Student: The target is the hydrogenase maturation factor HypA from Archaeoglobi archaeon.
Target sequence: MHEYSVAYQIYETLKNVISEREDVKRVRKVSLEIGELTMINPEQLEFCFRAIISDDELMSSAELEIEMKKAEVECGRCGRIDEPIMGIFICPKCGGTLKISGGRDLIIKSVDLEVES
Starting nanobody, the first reference, numbered sequentially along the chain: QVQLVESGGGLVQAGASLRLSCAASGSTIIFKGSVMGWYRQAPGKQRELVAAINLVGDSTNYADSVKGRFTISRDRAKNMVYLQMNSLKPEDTAVYYCNFRVDFLGVRYDSWGQGTQVTVSS

Folding the sequences together gives this model.
Amino acid sequence: MHEYSVAYQIYETLKNVISEREDVKRVRKVSLEIGELTMINPEQLEFCFRAIISDDELMSSAELEIEMKKAEVECGRCGRIDEPIMGIFICPKCGGTLKISGGRDLIIKSVDLEVES
Amino acid sequence: QVQLVESGGGLVQAGASLRLSCAASGSTIIFKGSVMGWYRQAPGKQRELVAAINLVGDSTNYADSVKGRFTISRDRAKNMVYLQMNSLKPEDTAVYYCNFRVDFLGVRYDSWGQGTQVTVSS
Repeated sequence: MHEYSVAYQIYETLKNVISEREDVKRVRKVSLEIGELTMINPEQLEFCFRAIISDDELMSSAELEIEMKKAEVECGRCGRIDEPIMGIFICPKCGGTLKISGGRDLIIKSVDLEVES
Repeated sequence: QVQLVESGGGLVQAGASLRLSCAASGSTIIFKGSVMGWYRQAPGKQRELVAAINLVGDSTNYADSVKGRFTISRDRAKNMVYLQMNSLKPEDTAVYYCNFRVDFLGVRYDSWGQGTQVTVSS
């Protein structure tokens, strides 16, 4: 459910964009940025994605590159919090409420293509 | 495919405020460089940009004619983009369209809503 469903959604999203081009020979690499708060396991995502693309002639040899992105966490009293939050939204220093920004997105950053001349 | 539905248009008096909403259907997956925005078209005129927001980083851009009066914002959890229109003038009368745009892999992809009418009377 988790990583497989996400991997399939990435595949479908890429397929929709790539299908608009007539000159694509193959996909060489897909680069993702994945927010830590998505709770996506990157190793599991890669295994699922590999399985999904194995039957697609354009994508079957594509590399998947994943960069995990941290959320920026701030306490109104203590300032920036650099410690891991791992689902706890209470300041470890003062017990106050944390403000969290970023870390919730999955972004297709780039795709390397081999194109026909 | 992104589908866009606008709401919040109407008839108001000059000086009033109005808030347009755009619901975008889609996944949490976005392309780097994705932009949502508002365009407007008055009768007999070409469609013009009003305001835009980058979906990565949330930077904004405004037409000069609306700076200081209009604010674009988004609610990531609801996949909503808003246009807060303050100090409305008769010149703001137009059909307002929500737009989603990406230029990725040399492919330019635009989606448009059906539009919502805003009429500002004197």
The structures we discuss, and every gain, loss or tie, come from computation; none has been measured. For the first step, would F31Y + L105Y, one edit in CDR1 and one in CDR3, improve complementarity at the interface with the target?

Tutor: No, predicted binding worsens, and the reference stays. In the reference, the binder's Phe31 lies against the target's Thr13, Val17 and Ile108. Its Leu105 covers the target's Val17, Val111 and Leu113, while its backbone hydrogen-bonds to Arg21. With both tyrosines in place, the model settles on no reliable position for either. Tyrosine brings a polar hydroxyl to two largely greasy spots, which may be the trouble, but the pair can't tell us which edit costs more.

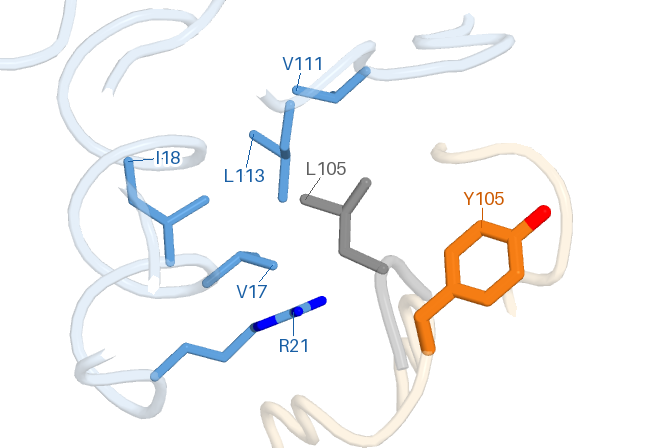
Close-up of L105Y near the target's Val17, Arg21, Val111 and Leu113, with the old side chain in gray, the new one in orange and the target's residues in blue. The close-ups each come from a single predicted structure, whose polar contacts are dashed; the text goes by what most predictions agree on, which may be fewer bonds.

Student: Back to the reference, then. Would you expect I30L + L105Q to loosen this binder's hold on the target?

Tutor: No, the predicted hold is about unchanged, so the reference isn't replaced. Leu30 in CDR1 keeps the backbone hydrogen bonds that Ile30 makes with the target's Leu106 and Ile108. Gln105 gives up Leu105's contacts with Val17 and Leu113, but keeps the backbone bond to Arg21. Its side chain also touches Ser110 and hydrogen-bonds to the backbone of Val111. That new polar bond may roughly pay for the lost greasy contact. Elsewhere, the binder's Phe104 loses its contact with Ile108.

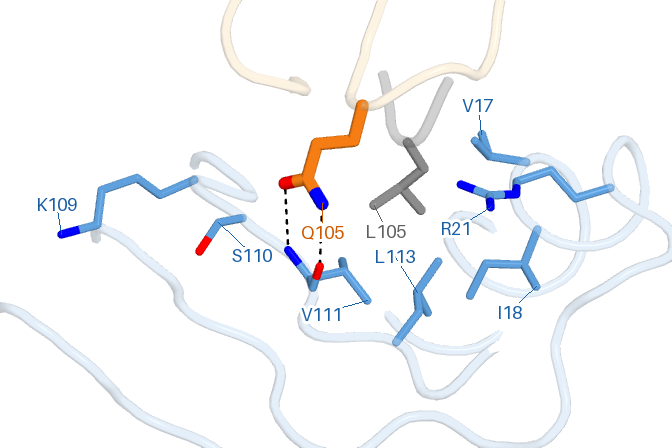
Close-up of L105Q beside the target's Val17, Arg21, Ser110, Val111 and Leu113.

Student: Suppose S27D + F31Y were present, both in CDR1. Would this binder become a poorer binder of the target?

Tutor: Yes, a poorer one, according to the prediction, and the reference holds. Ser27 has only a marginal contact with the target's Gln9, whereas Phe31 sits against Thr13, Val17 and Ile108. Neither new side chain gets a dependable placement, so there are no new contacts to read. Tyr31 is Phe31 plus a hydroxyl, and that polar group may be unwelcome beside Val17 and Ile108. Asp27 adds a negative charge as well, so the blame can't be assigned.

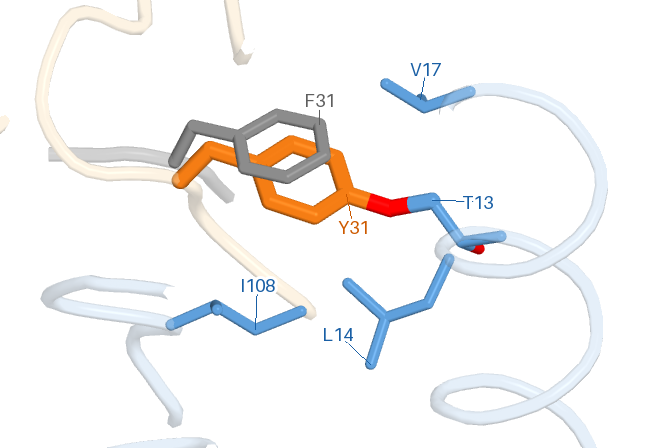
Close-up of F31Y near the target's Thr13, Val17 and Ile108.

Student: Assess whether the K32S + L105I variant, edited in CDR1 and CDR3, is likely to gain or lose affinity for the target.

Tutor: Likely to gain affinity, by the prediction, so this variant becomes the reference. Ser32 keeps what Lys32 had: backbone hydrogen bonding with the target's Ile108 and contact with Lys109. Losing a positive charge next to the target's own lysine may help. Ile105 still covers Val17 and Leu113 and keeps the backbone bond to Arg21. It trades contact with Val111 for contact with Ile18 and the Arg21 side chain. Either edit, or both, could be behind the gain.

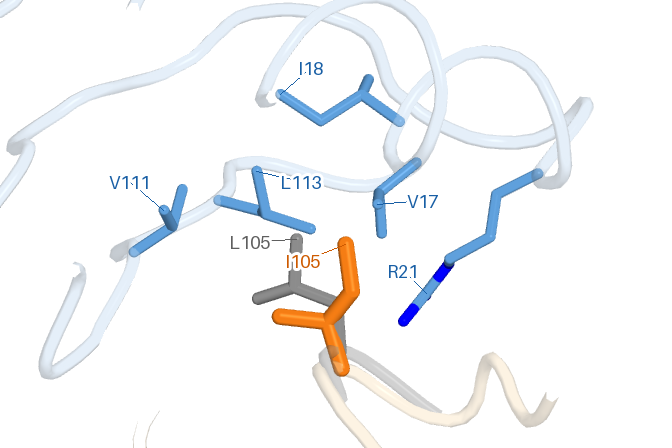
Close-up of L105I among the target's Val17, Ile18, Arg21, Val111 and Leu113.

Student: So Ser32 and Ile105 are carried forward. Does I30F + I105E improve complementarity at the interface with the target?

Tutor: No, binding is predicted to worsen, and the reference remains. Ile30 now touches the target's Asp105 and Ile107 and pairs through its backbone with Leu106 and Ile108. Ile105 has its greasy setting of Val17, Ile18 and Leu113. The model can't place either replacement with confidence. A charged glutamate among those greasy residues probably costs more than nearby Arg21 can repay, though the larger Phe30 may also do harm.

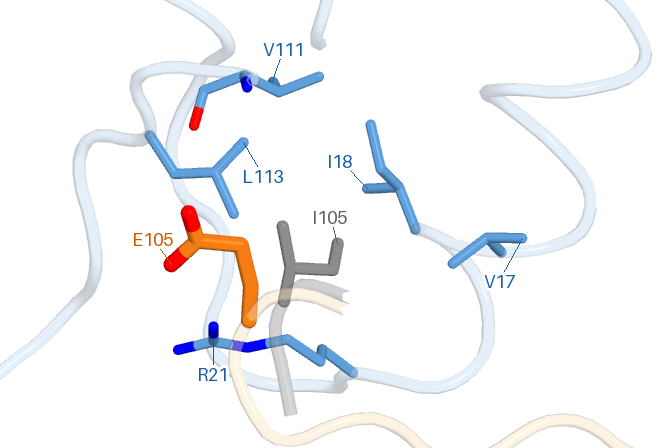
Close-up of I105E with the target's Val17, Ile18, Arg21 and Leu113.

Student: Now something gentler. Would you expect I30V + V107I to loosen this binder's hold on the target?

Tutor: Yes, it loosens, and by a large margin in the prediction, so the reference stays. One edit trims a greasy side chain slightly and the other enlarges one slightly. Ile30 has the contacts just described, and Val107 in CDR3 touches the target's Val17, Glu20 and Arg21. Neither new residue has a trustworthy position in the model. Such small changes in size don't obviously explain so large a drop, and the contacts don't either.

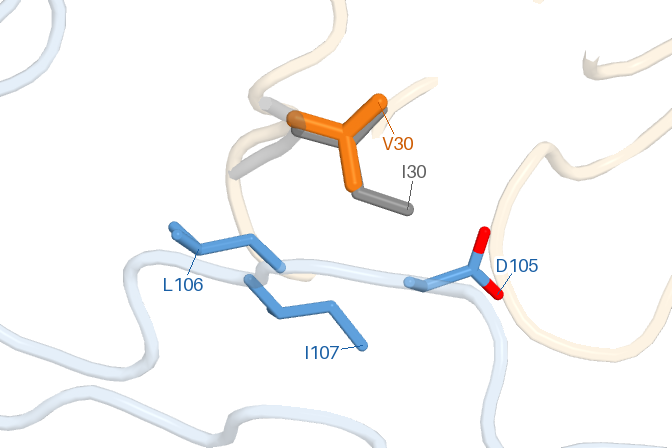
Close-up of I30V near the target's Asp105, Leu106 and Ile107.

Student: Suppose I29F + S32L were present, both in CDR1. Would this binder become a poorer binder of the target?

Tutor: Yes, a poorer one is expected, and the reference is kept. Ile29 touches the target's Gln9, Ile10, Leu106 and Ile108. Phe29 keeps only Gln9 from that set and adds Thr13. Leu32 retains Ser32's backbone bonding with Ile108 and its contact with Lys109. The binder's Tyr109 gains contact with Val17, evidently not enough to compensate. The bulkier ring at 29 may fit less well among those greasy neighbors, though Leu32 could contribute too.

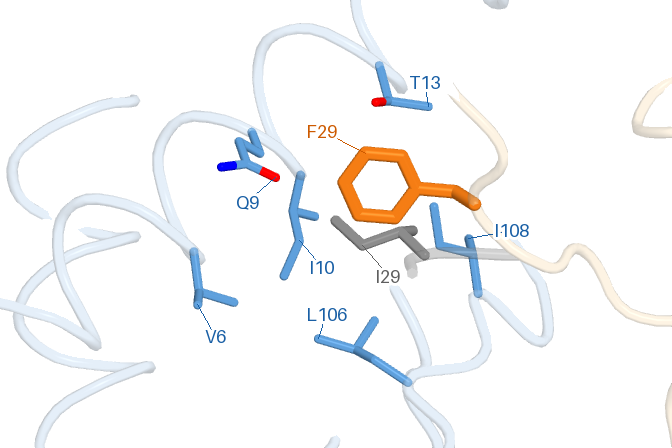
Close-up of I29F near the target's Gln9, Ile10, Thr13, Leu106 and Ile108.

Student: Assess whether the T28S + I105F variant is likely to gain or lose affinity for the target.

Tutor: Likely to lose affinity, and heavily, on the prediction, so the reference is unchanged. Thr28 in CDR1 only grazes the target's Leu106, while Ile105 in CDR3 is well engaged with Val17, Ile18, Arg21 and Leu113. Neither Ser28 nor Phe105 is placed clearly. Phenylalanine is greasy, so polarity isn't the objection here; its larger ring may simply be too big for the spot. Since Thr28 changes too, that stays a suspicion.

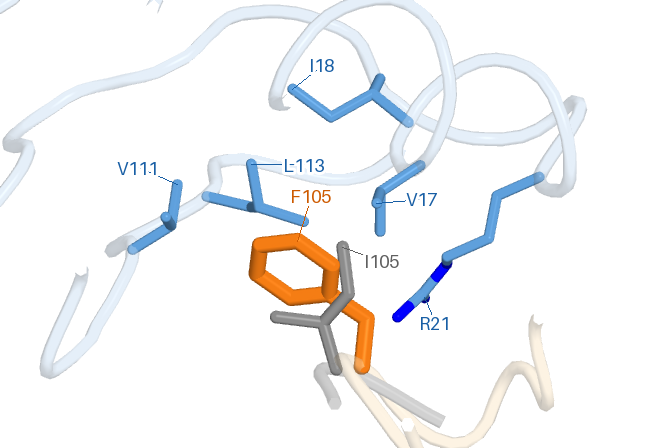
Close-up of I105F near the target's Val17, Ile18, Arg21 and Leu113.

Student: Does F31Q + S32P, two neighboring edits in CDR1, improve complementarity at the interface with the target?

Tutor: No, predicted binding becomes far worse, and the reference stands. Phe31 rests on the target's Thr13, Val17 and Ile108, and Ser32 bonds through its backbone with Ile108 while touching Lys109. The variant has no firm pose at either position. Two things may hurt: glutamine puts a polar group on a greasy patch, and proline lacks the backbone N–H that other residues have, which could disturb the pairing at 32.

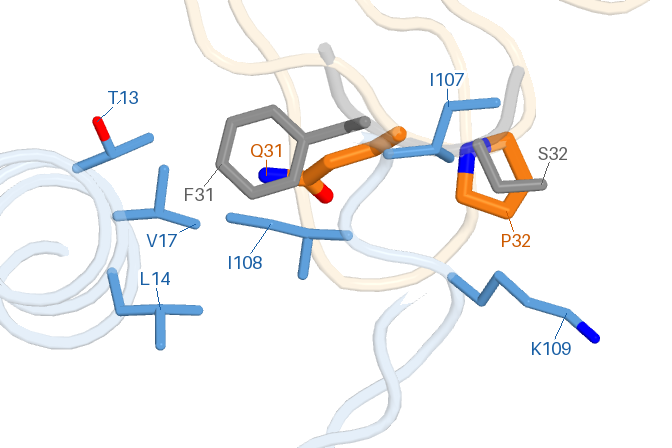
Close-up of S32P and F31Q, laid onto the earlier design's pose, with the target's Thr13, Val17, Ile108 and Lys109.

Student: Would you expect F31M + G57D, in CDR1 and CDR2, to loosen this binder's hold on the target?

Tutor: No, it tightens it, as predicted, and this variant is the new reference. Met31 touches the same target residues as Phe31 did: Thr13, Val17 and Ile108. Position 57 has no steady contact with the target either before or after. The binder's Phe104 gains contact with Val17. Methionine is greasy but not aromatic, and its flexible chain may suit this patch. The role of Asp57 can't be read from the contacts.

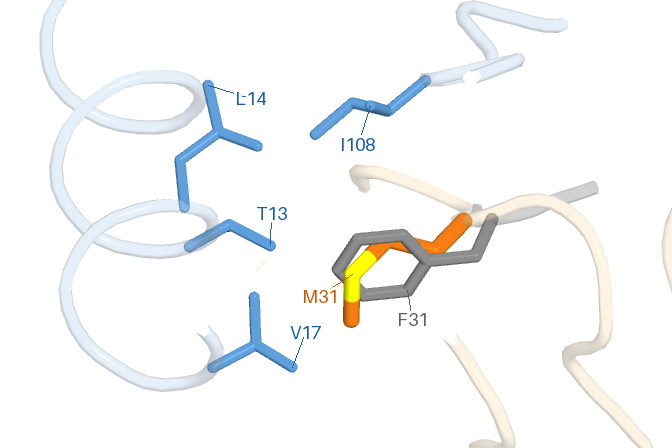
Close-up of F31M against the target's Thr13, Val17 and Ile108.

Student: Met31 and Asp57 now stay in. Suppose I30V + F104Y were present. Would this binder become a poorer binder of the target?

Tutor: Yes, a much poorer one in the prediction, so the reference survives. Phe104 in CDR3 spreads over the target's Val17, Ile108, Ser110 and Val111, and Ile30 keeps its contacts and backbone pairing. Both replacements lack a credible position. Tyr104 retains the ring but adds a hydroxyl, which may sit badly against that mostly greasy surface. Val30 appeared in an earlier losing pair as well, so it can't be cleared.

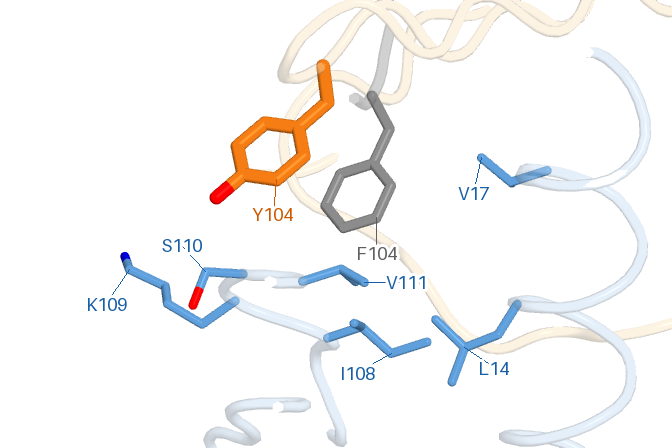
Close-up of F104Y near the target's Val17, Ile108, Ser110 and Val111.

Student: Assess whether the I29W + F104L variant is likely to gain or lose affinity for the target.

Tutor: Likely to lose a great deal of affinity, as modelled, and the reference doesn't change. Ile29 sits with the target's Gln9, Ile10, Leu106 and Ile108, and Phe104 with Val17, Ile108, Ser110 and Val111. The new pair can't be positioned reliably. Trp29 is much larger than isoleucine, and Leu104 is greasy but gives up the aromatic ring. Either could plausibly be harmful, and nothing here separates them.

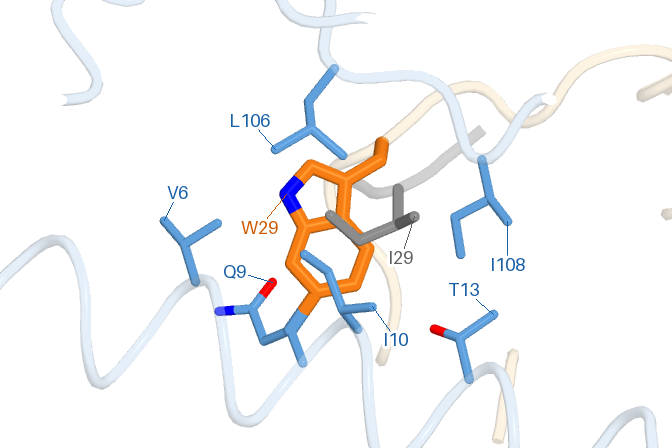
Close-up of I29W near the target's Gln9, Ile10, Leu106 and Ile108.

Student: Does I30T + V107I improve complementarity at the interface with the target?

Tutor: No, binding is predicted to worsen greatly, and the reference stays put. This time the contacts can be read. Thr30 still touches the target's Ile107 and bonds through its backbone with Ile108, but loses Asp105 and the backbone bond with Leu106. Ile107 of the binder keeps Val107's contacts with Val17, Glu20 and Arg21. Elsewhere, the binder's Ile29 loses Ile10 and its Phe104 loses Val17. Threonine's smaller, more polar side chain may be the weaker choice at 30, though Ile107 isn't exonerated.

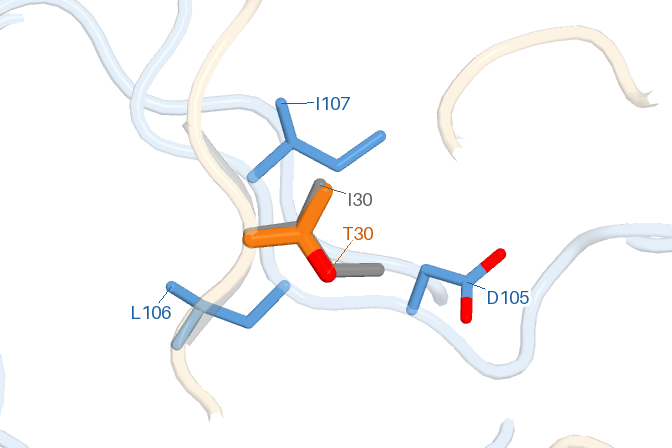
Close-up of I30T near the target's Asp105, Leu106 and Ile107.

Student: Next come M31F + I105L, which restore the starting residues at both positions. Would you expect them to loosen this binder's hold on the target?

Tutor: Yes, it loosens by a wide margin in the prediction, so Met31 and Ile105 remain in the reference. Phe31 makes the same listed contacts as Met31. Leu105 keeps Val17, Leu113 and the backbone bond to Arg21, but swaps Ile18 and the Arg21 side chain for Val111. The binder's Phe104 also loses Val17. Those are modest changes for so large a drop. The result agrees with the earlier gains, but doesn't divide the credit between the two positions.

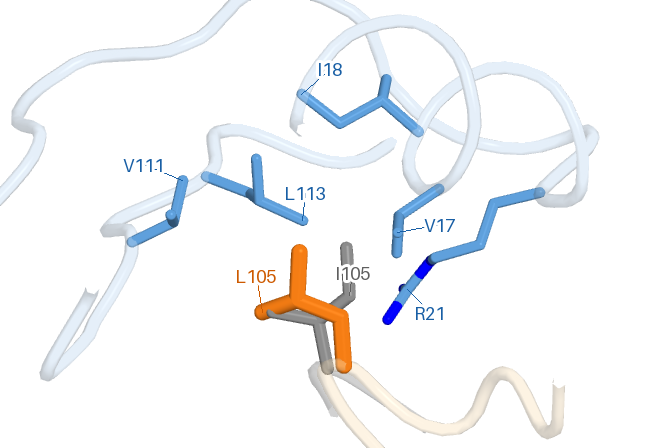
Close-up of I105L among the target's Val17, Ile18, Arg21, Val111 and Leu113.

Student: Suppose I30W + F104Q were present. Would this binder become a poorer binder of the target?

Tutor: Yes, a far poorer one is predicted, and the reference is retained. Ile30 gives up its place beside the target's Asp105 and Ile107 to a much larger side chain. Phe104, which covers Val17, Ile108, Ser110 and Val111, gives way to a polar one. The model is unsure where either goes. Losing the greasy ring at 104 is a likely cost, and the bulk at 30 may be another.

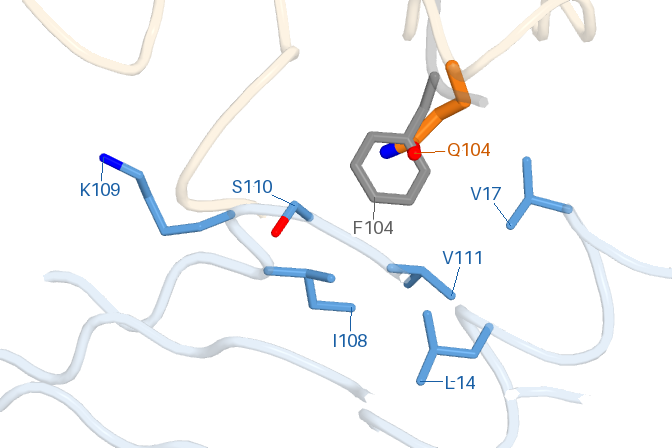
Close-up of F104Q, laid onto the earlier design's pose, near the target's Val17, Ile108, Ser110 and Val111.

Student: Assess whether the S32E + Y109F variant, edited in CDR1 and CDR3, is likely to gain or lose affinity for the target.

Tutor: Likely to gain affinity, the prediction says, and the variant becomes the reference. Glu32 keeps the backbone bonding with the target's Ile108 and the contact with Lys109, then adds a salt bridge to that lysine. Opposite charges suit each other here. Phe109 touches Val17 and Glu20, where Tyr109 made only a faint contact with Val17. The binder's Ile105 loses Ile18, a small price. Both edits add contacts, so the gain can't be split.

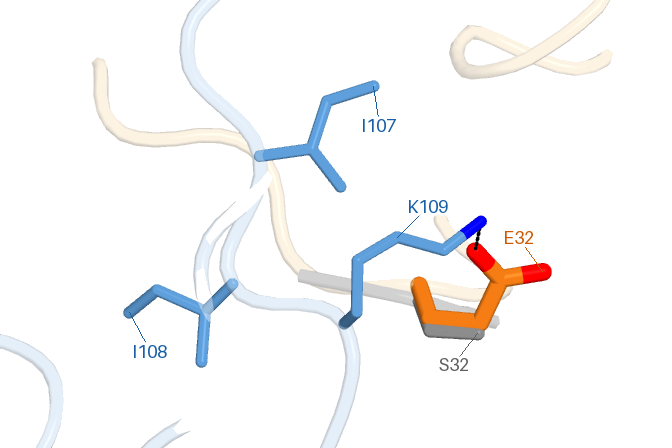
Close-up of S32E near the target's Ile108 and Lys109.

Student: With Glu32 and Phe109 in place, does I30M + F104H improve complementarity at the interface with the target?

Tutor: No, predicted binding is far worse, and the reference holds. Ile30 touches the target's Asp105 and Ile107 and pairs with Ile108 through its backbone. Phe104 now reaches Val17, Ile108, Lys109, Ser110 and Val111. Neither Met30 nor His104 has a convincing placement. Histidine is aromatic but polar, so a ring alone may not be enough at 104. Met30's share of the loss is unknown.

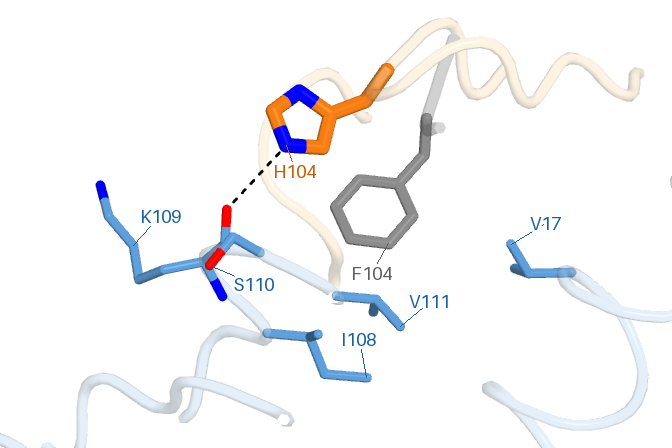
Close-up of F104H near the target's Val17, Ile108, Lys109, Ser110 and Val111.

Student: Would you expect I30R + F104M to loosen this binder's hold on the target?

Tutor: Yes, it loosens severely in the prediction, and the reference is unchanged. Arg30 forms a salt bridge with the target's Asp105 and keeps backbone bonding with Leu106 and Ile108. But the binder's Arg74, in the framework, loses its own salt bridge with Asp105, so one charge pair seems to replace another. Met104 keeps only Ile108 of Phe104's contacts, and the binder's Val107 loses Val17. The shrunken contact at 104 probably matters, although Arg30 may hurt as well.

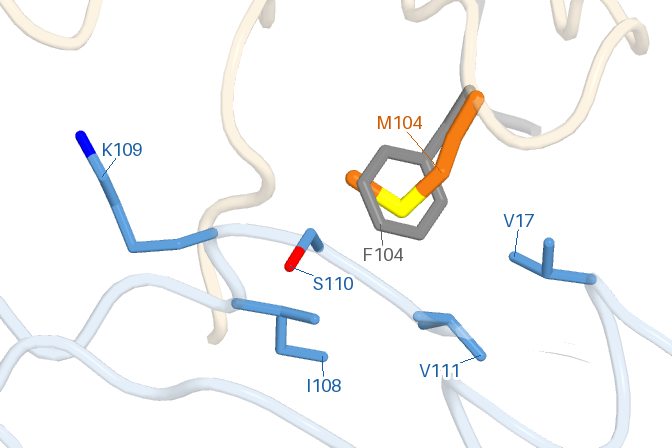
Close-up of F104M near the target's Val17, Ile108, Lys109, Ser110 and Val111.

Student: Which design is the overall best, then?

Tutor: The reference from S32E + Y109F, predicted to bind far better than the start, with moderate confidence in its modelled interface. It differs from the start by F31M, K32E, G57D, L105I and Y109F.
Final design: QVQLVESGGGLVQAGASLRLSCAASGSTIIMEGSVMGWYRQAPGKQRELVAAINLVDDSTNYADSVKGRFTISRDRAKNMVYLQMNSLKPEDTAVYYCNFRVDFIGVRFDSWGQGTQVTVSS

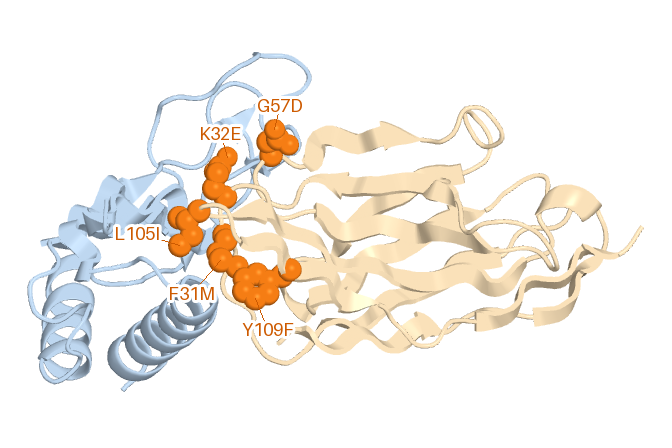
The whole final complex, with the target in pale blue, the binder in pale orange and the side chains that differ from the start as orange spheres.

Student: What does this target want from a binder?

Tutor: The predictions favor a greasy CDR1 and CDR3 surface, with charge kept to the edges. At 29 and 30, keep isoleucine: the larger residues tried at 29 lose, and at 30 only leucine breaks even, though every test there was paired. At 31, methionine looks best; tyrosine and glutamine appear only in losing pairs. At 32, backbone pairing with the target's Ile108 recurs, and glutamate suits its Lys109, while proline is best avoided.

In CDR3, phenylalanine at 104 looks central, since every replacement falls in a heavily losing pair. At 105, the predictions prefer isoleucine; glutamine merely ties, and aromatic or negatively charged side chains do badly. Keep valine at 107, with the caution that isoleucine was tried only alongside changes at 30. Phenylalanine at 109 adds greasy contact with the target's Val17. In the framework, Arg74 and Arg76 both bridge to the target's Asp105, so positive charge belongs there. What Asp57 does remains unexplained.